Designing a minibinder against ribosomal processing cysteine protease Prp

The target is the ribosomal processing cysteine protease Prp from unclassified Candidatus Riflebacteria.

Target sequence: MIQVDFTDDGNAVCLRVTGHSCLADKGSDIVCSAVSALIQTFAGGVESELQAALSGHLDSGDCNIRVQVDESHKQALRAIFKVFKFGFRKIASSYPEQVKLN

Starting binder sequence: NNFRRSENEDSFFGYANLDPEYVLRGAFLLIKIGAREFPDDPEVQRAARRLRRKLRRIEEEGKKKPISKKKILKVVRKLWLTLADALERRERQ

Predicted complex (target, then binder):
């Protein structure tokens, strides 16, 4: 089961995605495709659009992305964070045996 | 910046993110989710039509050359800005 965690410690927001699909590791797994697209567009987008400082890692079965922005971008970061929580929430509701949003 | 990607940046989950085609399919899914969640929001519906058209162009180009993840990311960034505004409007109600 894939587990998704969003946290905000006041200084940074964090996205953590851990675990494996119970299945196929080939290109036919739409759940893995959707999760991958959300993760990569989140990381790439906050970096390029908000000049975010990223730390952590993005590896197979273990993704941990910590995002910091300057004060002028914090509202935009929160708005983007809400959109991605919404995206993961919809995937989890559609594939509850594959994805859990904590 | 201490962000590290694996030697193969598409190795997340060991499968789906190795192939830009999966990022493209994920981007189409994001547009579909957004359009379904905001069926009466004209900004979202307009963006969904335009951005789906851009993704189809990227897909067609992929028949001749490798699919550009950068182009897909530009489309998705525009979508999430649109959806962020729509979520804010909903939350004010």
């Amino acid at each position: 089961m894939i587990q998704v965690d969003f946290t905000d410690d006041g200084n940074a927001v964090c996205l953590r995605v851990t675990g494996h699909s119970c299945l196929a590791d080939k290109g036919s797994d739409i759940v893995c495709s959707a999760v991958s697209a959300l993760i990569q567009t989140f990381a790439g987008g906050v970096e390029s659009e908000l000049q975010a400082a990223l730390s952590g890692h993005l590896d197979s079965g273990d993704c941990n992305i910590r995002v910091q922005v300057d004060e002028s971008h914090k509202q935009a970061l929160r708005a983007i964070f809400k959109v991605f929580k919404f995206g993961f929430r919809k995937i989890a509701s559609s594939y509850p045996e594959q994805v859990k949003l904590n | 910046n201490n962000f590290r990607r694996s030697e193969n940046e598409d190795s997340f989950f060991g499968y789906a993110n190795l192939d830009p085609e999966y990022v493209l399919r994920g981007a189409f899914l994001l547009i579909k989710i957004g359009a379904r969640e905001f069926p009466d929001d004209p900004e979202v519906q307009r963006a969904a039509r335009r951005l789906r058209r851009k993704l189809r162009r990227i897909e067609e180009e992929g028949k001749k050359k490798p699919i550009s993840k950068k182009k897909i990311l530009k489309v998705v960034r525009k979508l999430w800005l649109t959806l962020a505004d729509a979520l804010e409007r909903r939350e004010r109600q």

Nothing here was measured in an experiment: both the structures and the effects on binding are computational predictions.

1. L30R puts arginine in the binder's second helix, replacing a leucine that rests against target L38. Relative to the starting design, the change is predicted to disfavor complex formation. The variant has no reliable pose, so its contacts are unknown. A likely reason for the loss is that a charged side chain is costly to bury against a nonpolar patch.

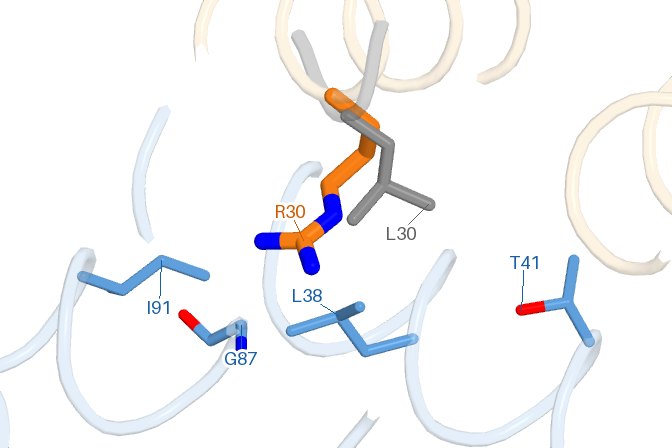
L30R laid onto the earlier design's pose, with the old side chain in gray, the new one in orange, and target L38, T41, G87 and I91 in blue. In every panel, a dashed line is a polar contact in that particular model; a bond that most other predictions lack is treated as absent in the text.

2. R77S shortens a residue in the binder's fourth helix that only grazes target G44, G45 and S48. The model estimates that binding is about unchanged, and the starting design stays. S77 brushes target T41, while binder L30 gains contact with target A34 and binder W80 hydrogen-bonds to the backbone of target V83. The arginine probably contributes little at this stage.

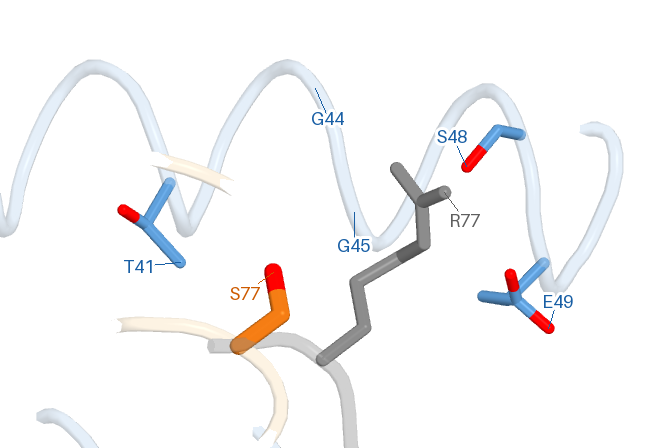
R77S with target T41, G44, G45, S48 and E49.

3. D10N+G26Q+K69N+L87I alters three binder helices. D10 and K69 have no lasting target contact, G26 lightly meets target S33 and A34, and L87 leans on target V83. For this variant, the predicted strength of binding shrinks. The complex cannot be modelled with confidence, and no single change can be blamed. Crowding at position 26 and a poorer fit of isoleucine at 87 are both plausible.

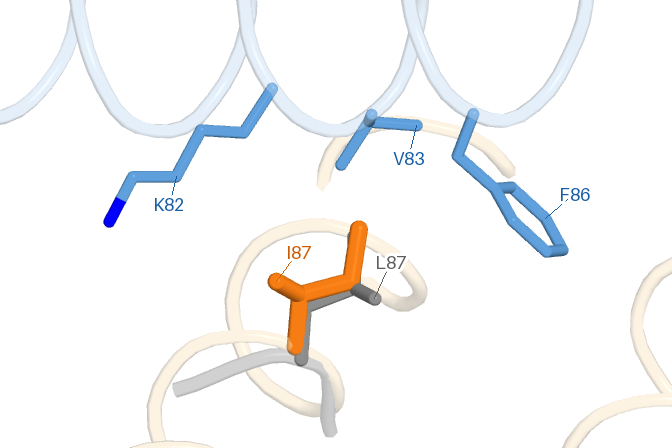
L87I laid onto the earlier design's pose, with target K82, V83 and F86.

4. D10H replaces an aspartate in the binder's first helix that has no steady partner on the target. It likely makes the binder neither tighter nor looser in the model, and is not kept. The histidine finds no partner either, which suggests that this position lies outside the working interface.

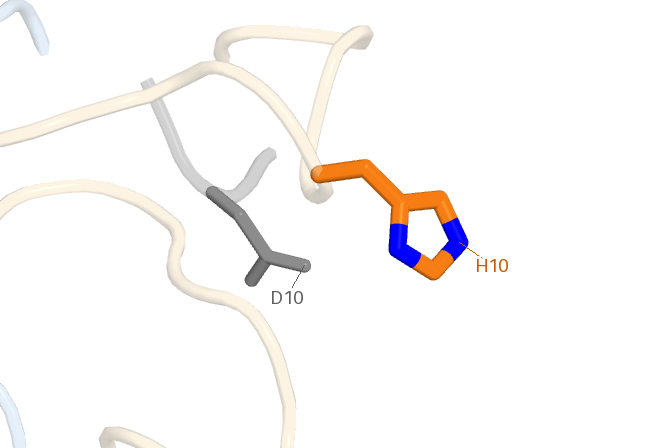
D10H with the old binder laid onto the new pose and no target residue close enough to draw.

5. N1V+D10H+G26Q+R77N changes two binder residues without lasting contacts, N1 and D10, and two with marginal ones: G26 near target S33 and A34, and R77 near target G44, G45 and S48. Compared with the starting design, the set is predicted to disfavor complex formation. No dependable pose emerges. D10H was neutral alone, and G26Q is a suspect because variant 3 shares it, but neither combination isolates it.

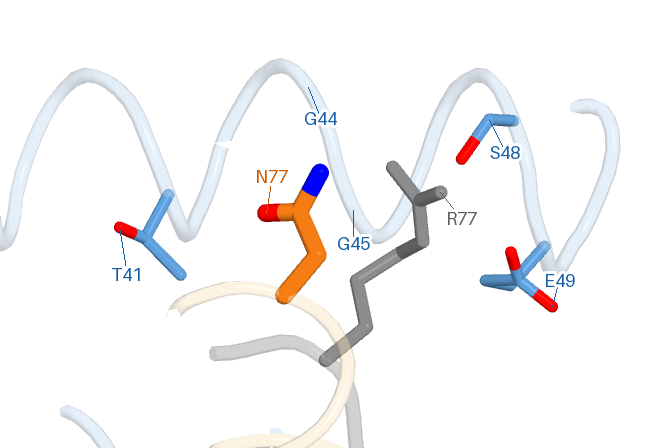
R77N with target T41, G44, G45, S48 and E49.

6. Y15R replaces a binder loop tyrosine that touches target C32 and hydrogen-bonds to the backbone of target S21. The model estimates about the same binding, so the tyrosine stays. R15 holds no steady contact, and the pose shifts, bringing binder L30 against target A34 and I91 and binder W80 against target G87. Either the tyrosine adds little here or these gains offset its loss.

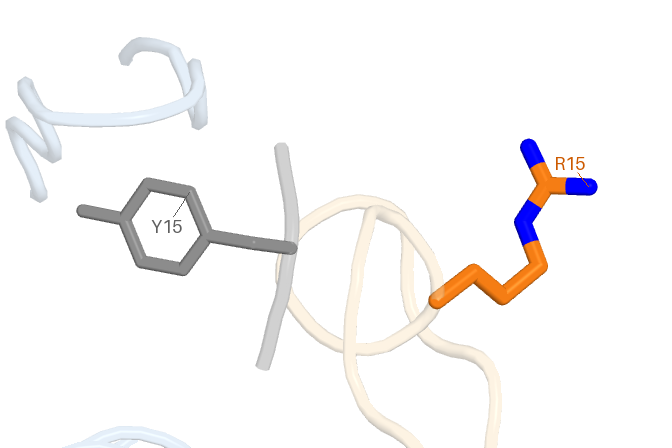
Y15R with the old binder laid onto the new pose and no target residue near enough to show.

7. Y15K puts lysine in place of the same tyrosine, with its contacts to target S21 and C32. Predicted binding persists at about the starting level. The pose moves again, and K15 only skims target Q40. With two charged replacements tolerated, the tyrosine does not seem to anchor the starting design.

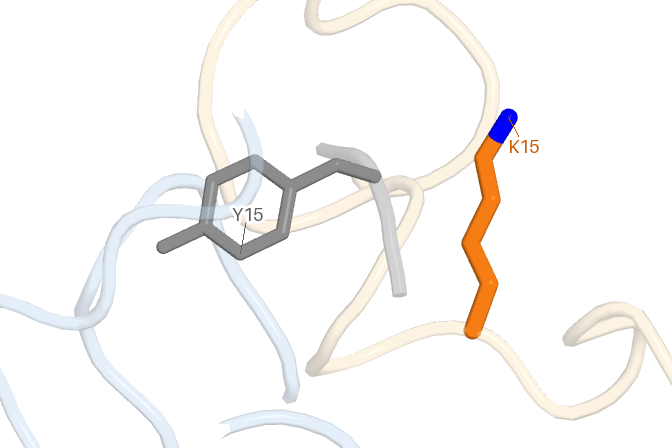
Y15K with the old binder overlaid on the new pose and no target residue within drawing range.

8. N1L makes the binder's first residue, which has no stable target contact, hydrophobic. The binder is expected to be neither tighter nor looser, and the change is not kept. L1 remains unengaged. In a shifted pose, binder L29 and L30 reach target A34 and binder W80 hydrogen-bonds to the backbone of target V83, with no evident net benefit.

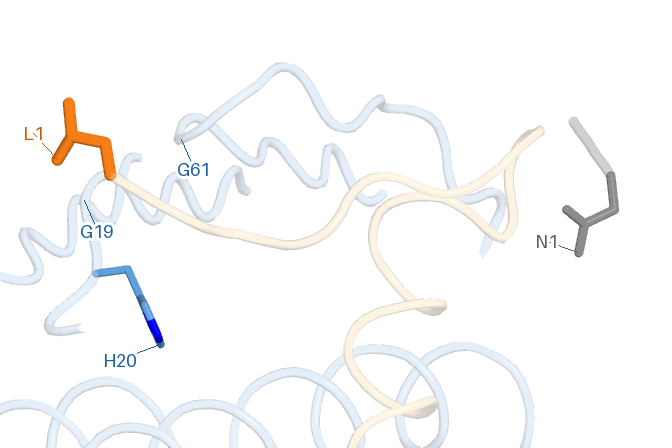
N1L with the old binder laid onto the new pose, showing target G19, H20 and G61.

9. L30K swaps the binder leucine beside target L38 for lysine. Relative to the starting design, the prediction is that this disfavors complex formation. As with arginine, there is no trustworthy pose to inspect. Both positive residues fare worse than leucine, supporting the inference that this site prefers a nonpolar side chain.

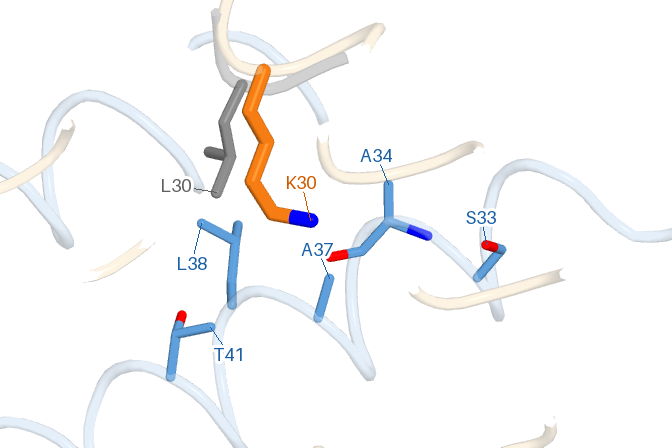
L30K laid onto the earlier design's pose, with target S33, A34, A37, L38 and T41.

10. D10N removes the charge from the unengaged aspartate in the binder's first helix. The model estimates no real change in binding, so the starting design is still the best design so far. N10 makes no lasting contact, although the pose shifts and binder Y15 meets target I2, V17 and the backbone of T18. D10N alone therefore seems unlikely to explain variant 3.

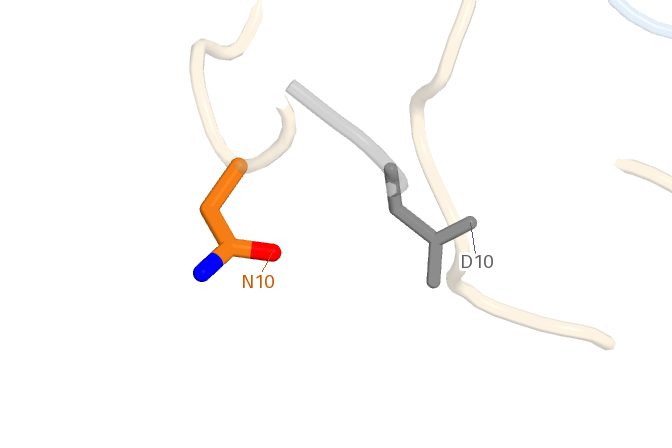
D10N with the old binder laid onto the new pose and no target residue close enough to appear.

11. S6E+F13Y+L18Q+W80F changes four parts of the binder. Strand residue S6 grazes target L58, first-helix F13 sits against target V17, V35 and G61, and loop residue L18 has no steady contact. W80, in the fourth helix, lies against target T41, G45, I80, V83 and F84. For this variant, predicted binding grows much stronger, and it becomes the best design so far. F80 keeps target V83 and F84 and adds L38 and G87. E6 has no lasting contact, Y13 brushes target L58, and Q18 skims target C32, S33 and S36. Binder L30 gains target A34 and I91, and binder Y15 hydrogen-bonds to the backbone of target G19. The smaller ring at 80 may fit better between the target's helices, but the four changes share the credit and all carry forward.

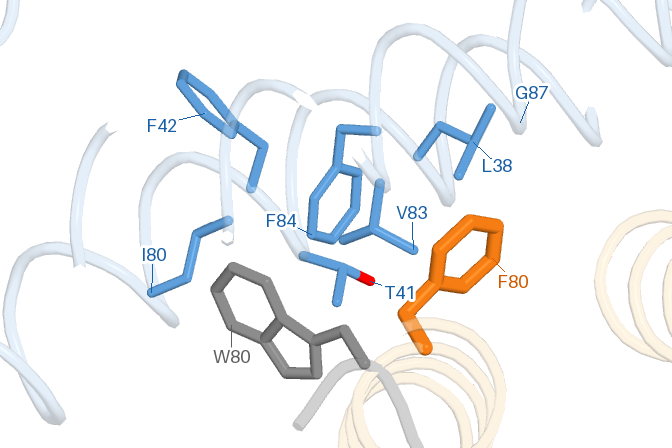
W80F with target L38, T41, F42, I80, V83, F84 and G87.

12. Y15F removes the hydroxyl from the binder's loop tyrosine, which now touches target C32 and S36 and forms hydrogen bonds with target G19 and S36. The change is predicted to make a tighter binder than the best design so far, and it is kept. F15 retains its backbone hydrogen bond to target S36 and settles among target I2, V17, T18, V35, I39, G61 and C63. Without a hydroxyl to satisfy, the ring can probably occupy this largely nonpolar pocket more easily. That would also fit the neutral arginine and lysine variants, since the tyrosine they replaced was not filling the pocket.

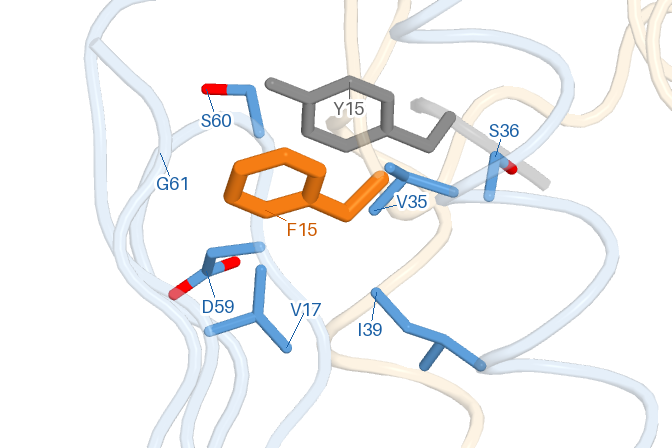
Y15F with target V17, V35, S36, I39, D59, S60 and G61.

13. G26A adds a methyl group in the binder's second helix, where the glycine backbone hydrogen-bonds to target S33. Relative to the best design so far, it is predicted to strongly disfavor complex formation, and glycine stays. A26 presses against target S33 and A34 without that hydrogen bond. Binder F15 loses target I2, V17 and T18, while binder Y13 picks up target V17, S36 and I39. Alanine usually stabilizes a helix, but here even a methyl seems to obstruct a close approach and disturb the loop's fit.

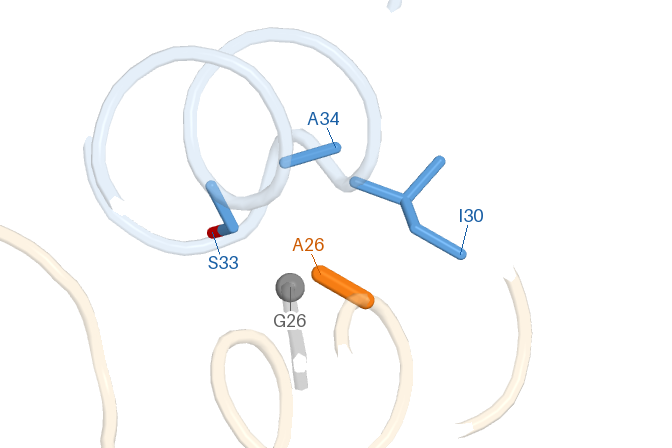
G26A with target I30, S33 and A34.

14. R77M replaces a binder arginine that now hydrogen-bonds to target S48 and forms a salt bridge with target E49. The model estimates that this boosts binding, and the change carries forward. M77 trades those polar links for contact with target T41, I80 and F84, extending the patch covered by binder F80. Burying nonpolar surface is probably worth more here than a salt bridge that competes with water. Serine, neutral in the starting design, would be too short to do the same.

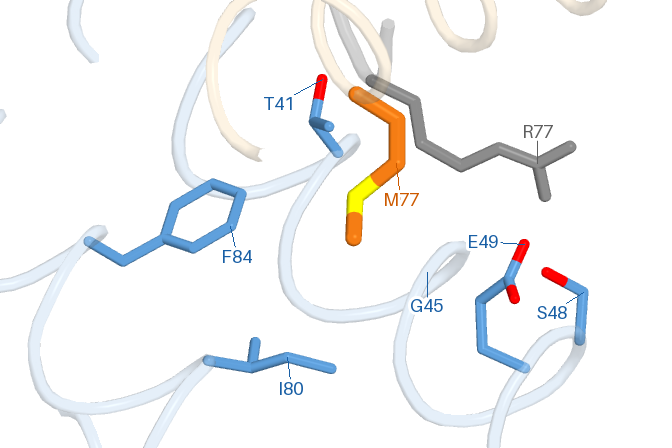
R77M with target T41, G45, S48, E49, I80 and F84.

15. R4H changes a binder strand residue that makes backbone hydrogen bonds with target G56 and L58 and a salt bridge with target D59. The computed strength of binding holds about steady, and R4 is retained. H4 keeps only the backbone bond to target G56, so the salt bridge appears dispensable.

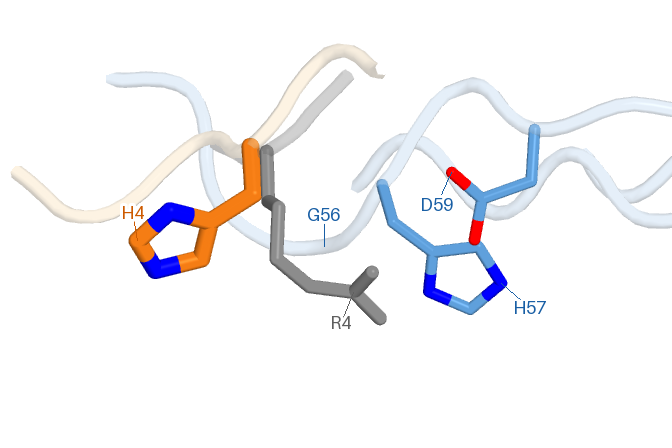
R4H with target G56, H57 and D59.

16. G26A is now made in the design carrying M77, where the binder glycine still hydrogen-bonds through its backbone to target S33. The predicted result is a much looser binder, and the change is dropped. A26 again meets target S33 and A34, and the pose shifts. Binder F15 loses target I2 and V17, and binder R4 loses its backbone bond to target G56, though binder Y13 gains target I39. The same large penalty in two backgrounds strengthens the case that there is no room for a side chain here.

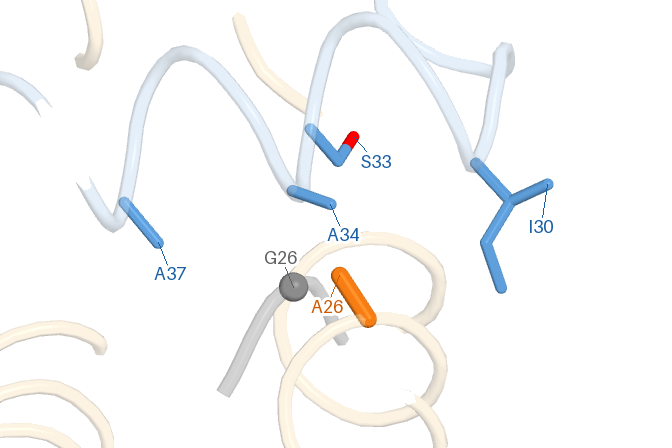
G26A with target I30, S33, A34 and A37.

17. E6N neutralizes a binder strand glutamate that now lies against the likewise negative target D59. Relative to the best design so far, it seems to leave modelled complex formation unaffected, and E6 stays. N6 removes the like-charge pairing and makes a backbone hydrogen bond with target L58. Both look helpful, so the contacts do not explain the flat result.

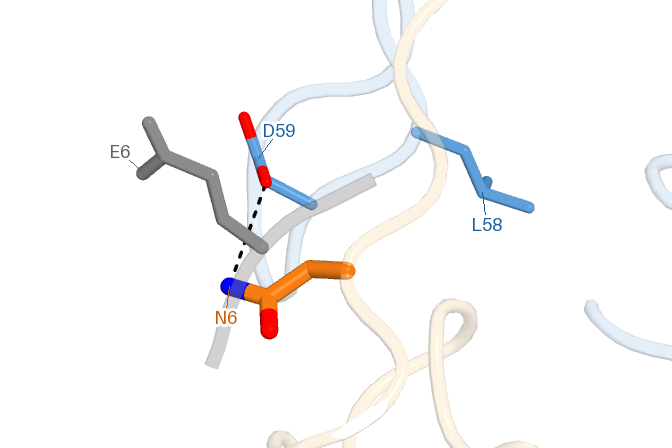
E6N with target L58 and D59.

The best design overall is variant 14, which carries S6E+F13Y+Y15F+L18Q+R77M+W80F. It is predicted to bind far better than the starting design, and its interface is modelled with confidence.

Final binder sequence: NNFRREENEDSFYGFANQDPEYVLRGAFLLIKIGAREFPDDPEVQRAARRLRRKLRRIEEEGKKKPISKKKILKVVMKLFLTLADALERRERQ

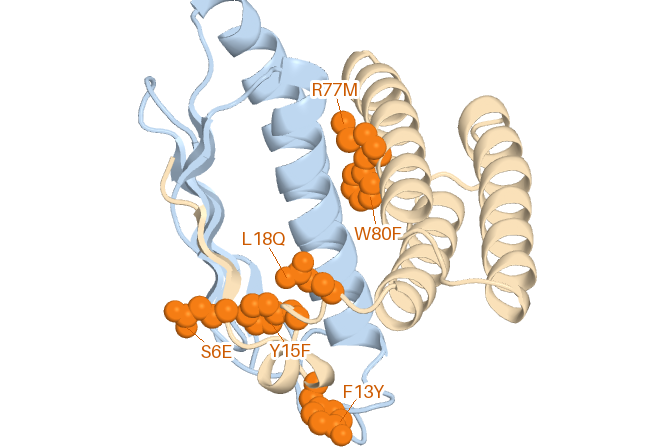
The whole final complex, with the target in pale blue, the binder in pale orange, and side chains that differ from the start as orange spheres.

For this target, the predictions favor well-fitted nonpolar side chains at a few binder positions. Phenylalanine at 15 fills the pocket around target I2, V17, V35 and I39. Leucine at 30 covers target A34, L38 and I91, and methionine at 77 reaches target T41, I80 and F84. Phenylalanine at 80 sits against target L38, V83, F84 and G87, though its benefit was seen only alongside three other changes. The predictions also strongly favor glycine at binder position 26, where the second helix passes close to target S33.

Around this core, the modelled binder pairs its strand with the backbone of target G56 and L58, rests F3 against target L54, L58 and I65, and forms salt bridges from E37 to target K90 and from E91 to target K82. Those three binder side chains were never varied, so their worth is untested. The single changes tried at binder positions 1, 4, 6 and 10 make little predicted difference. What the predictions argue against is a positive charge at position 30 and added bulk at position 26, even a methyl group.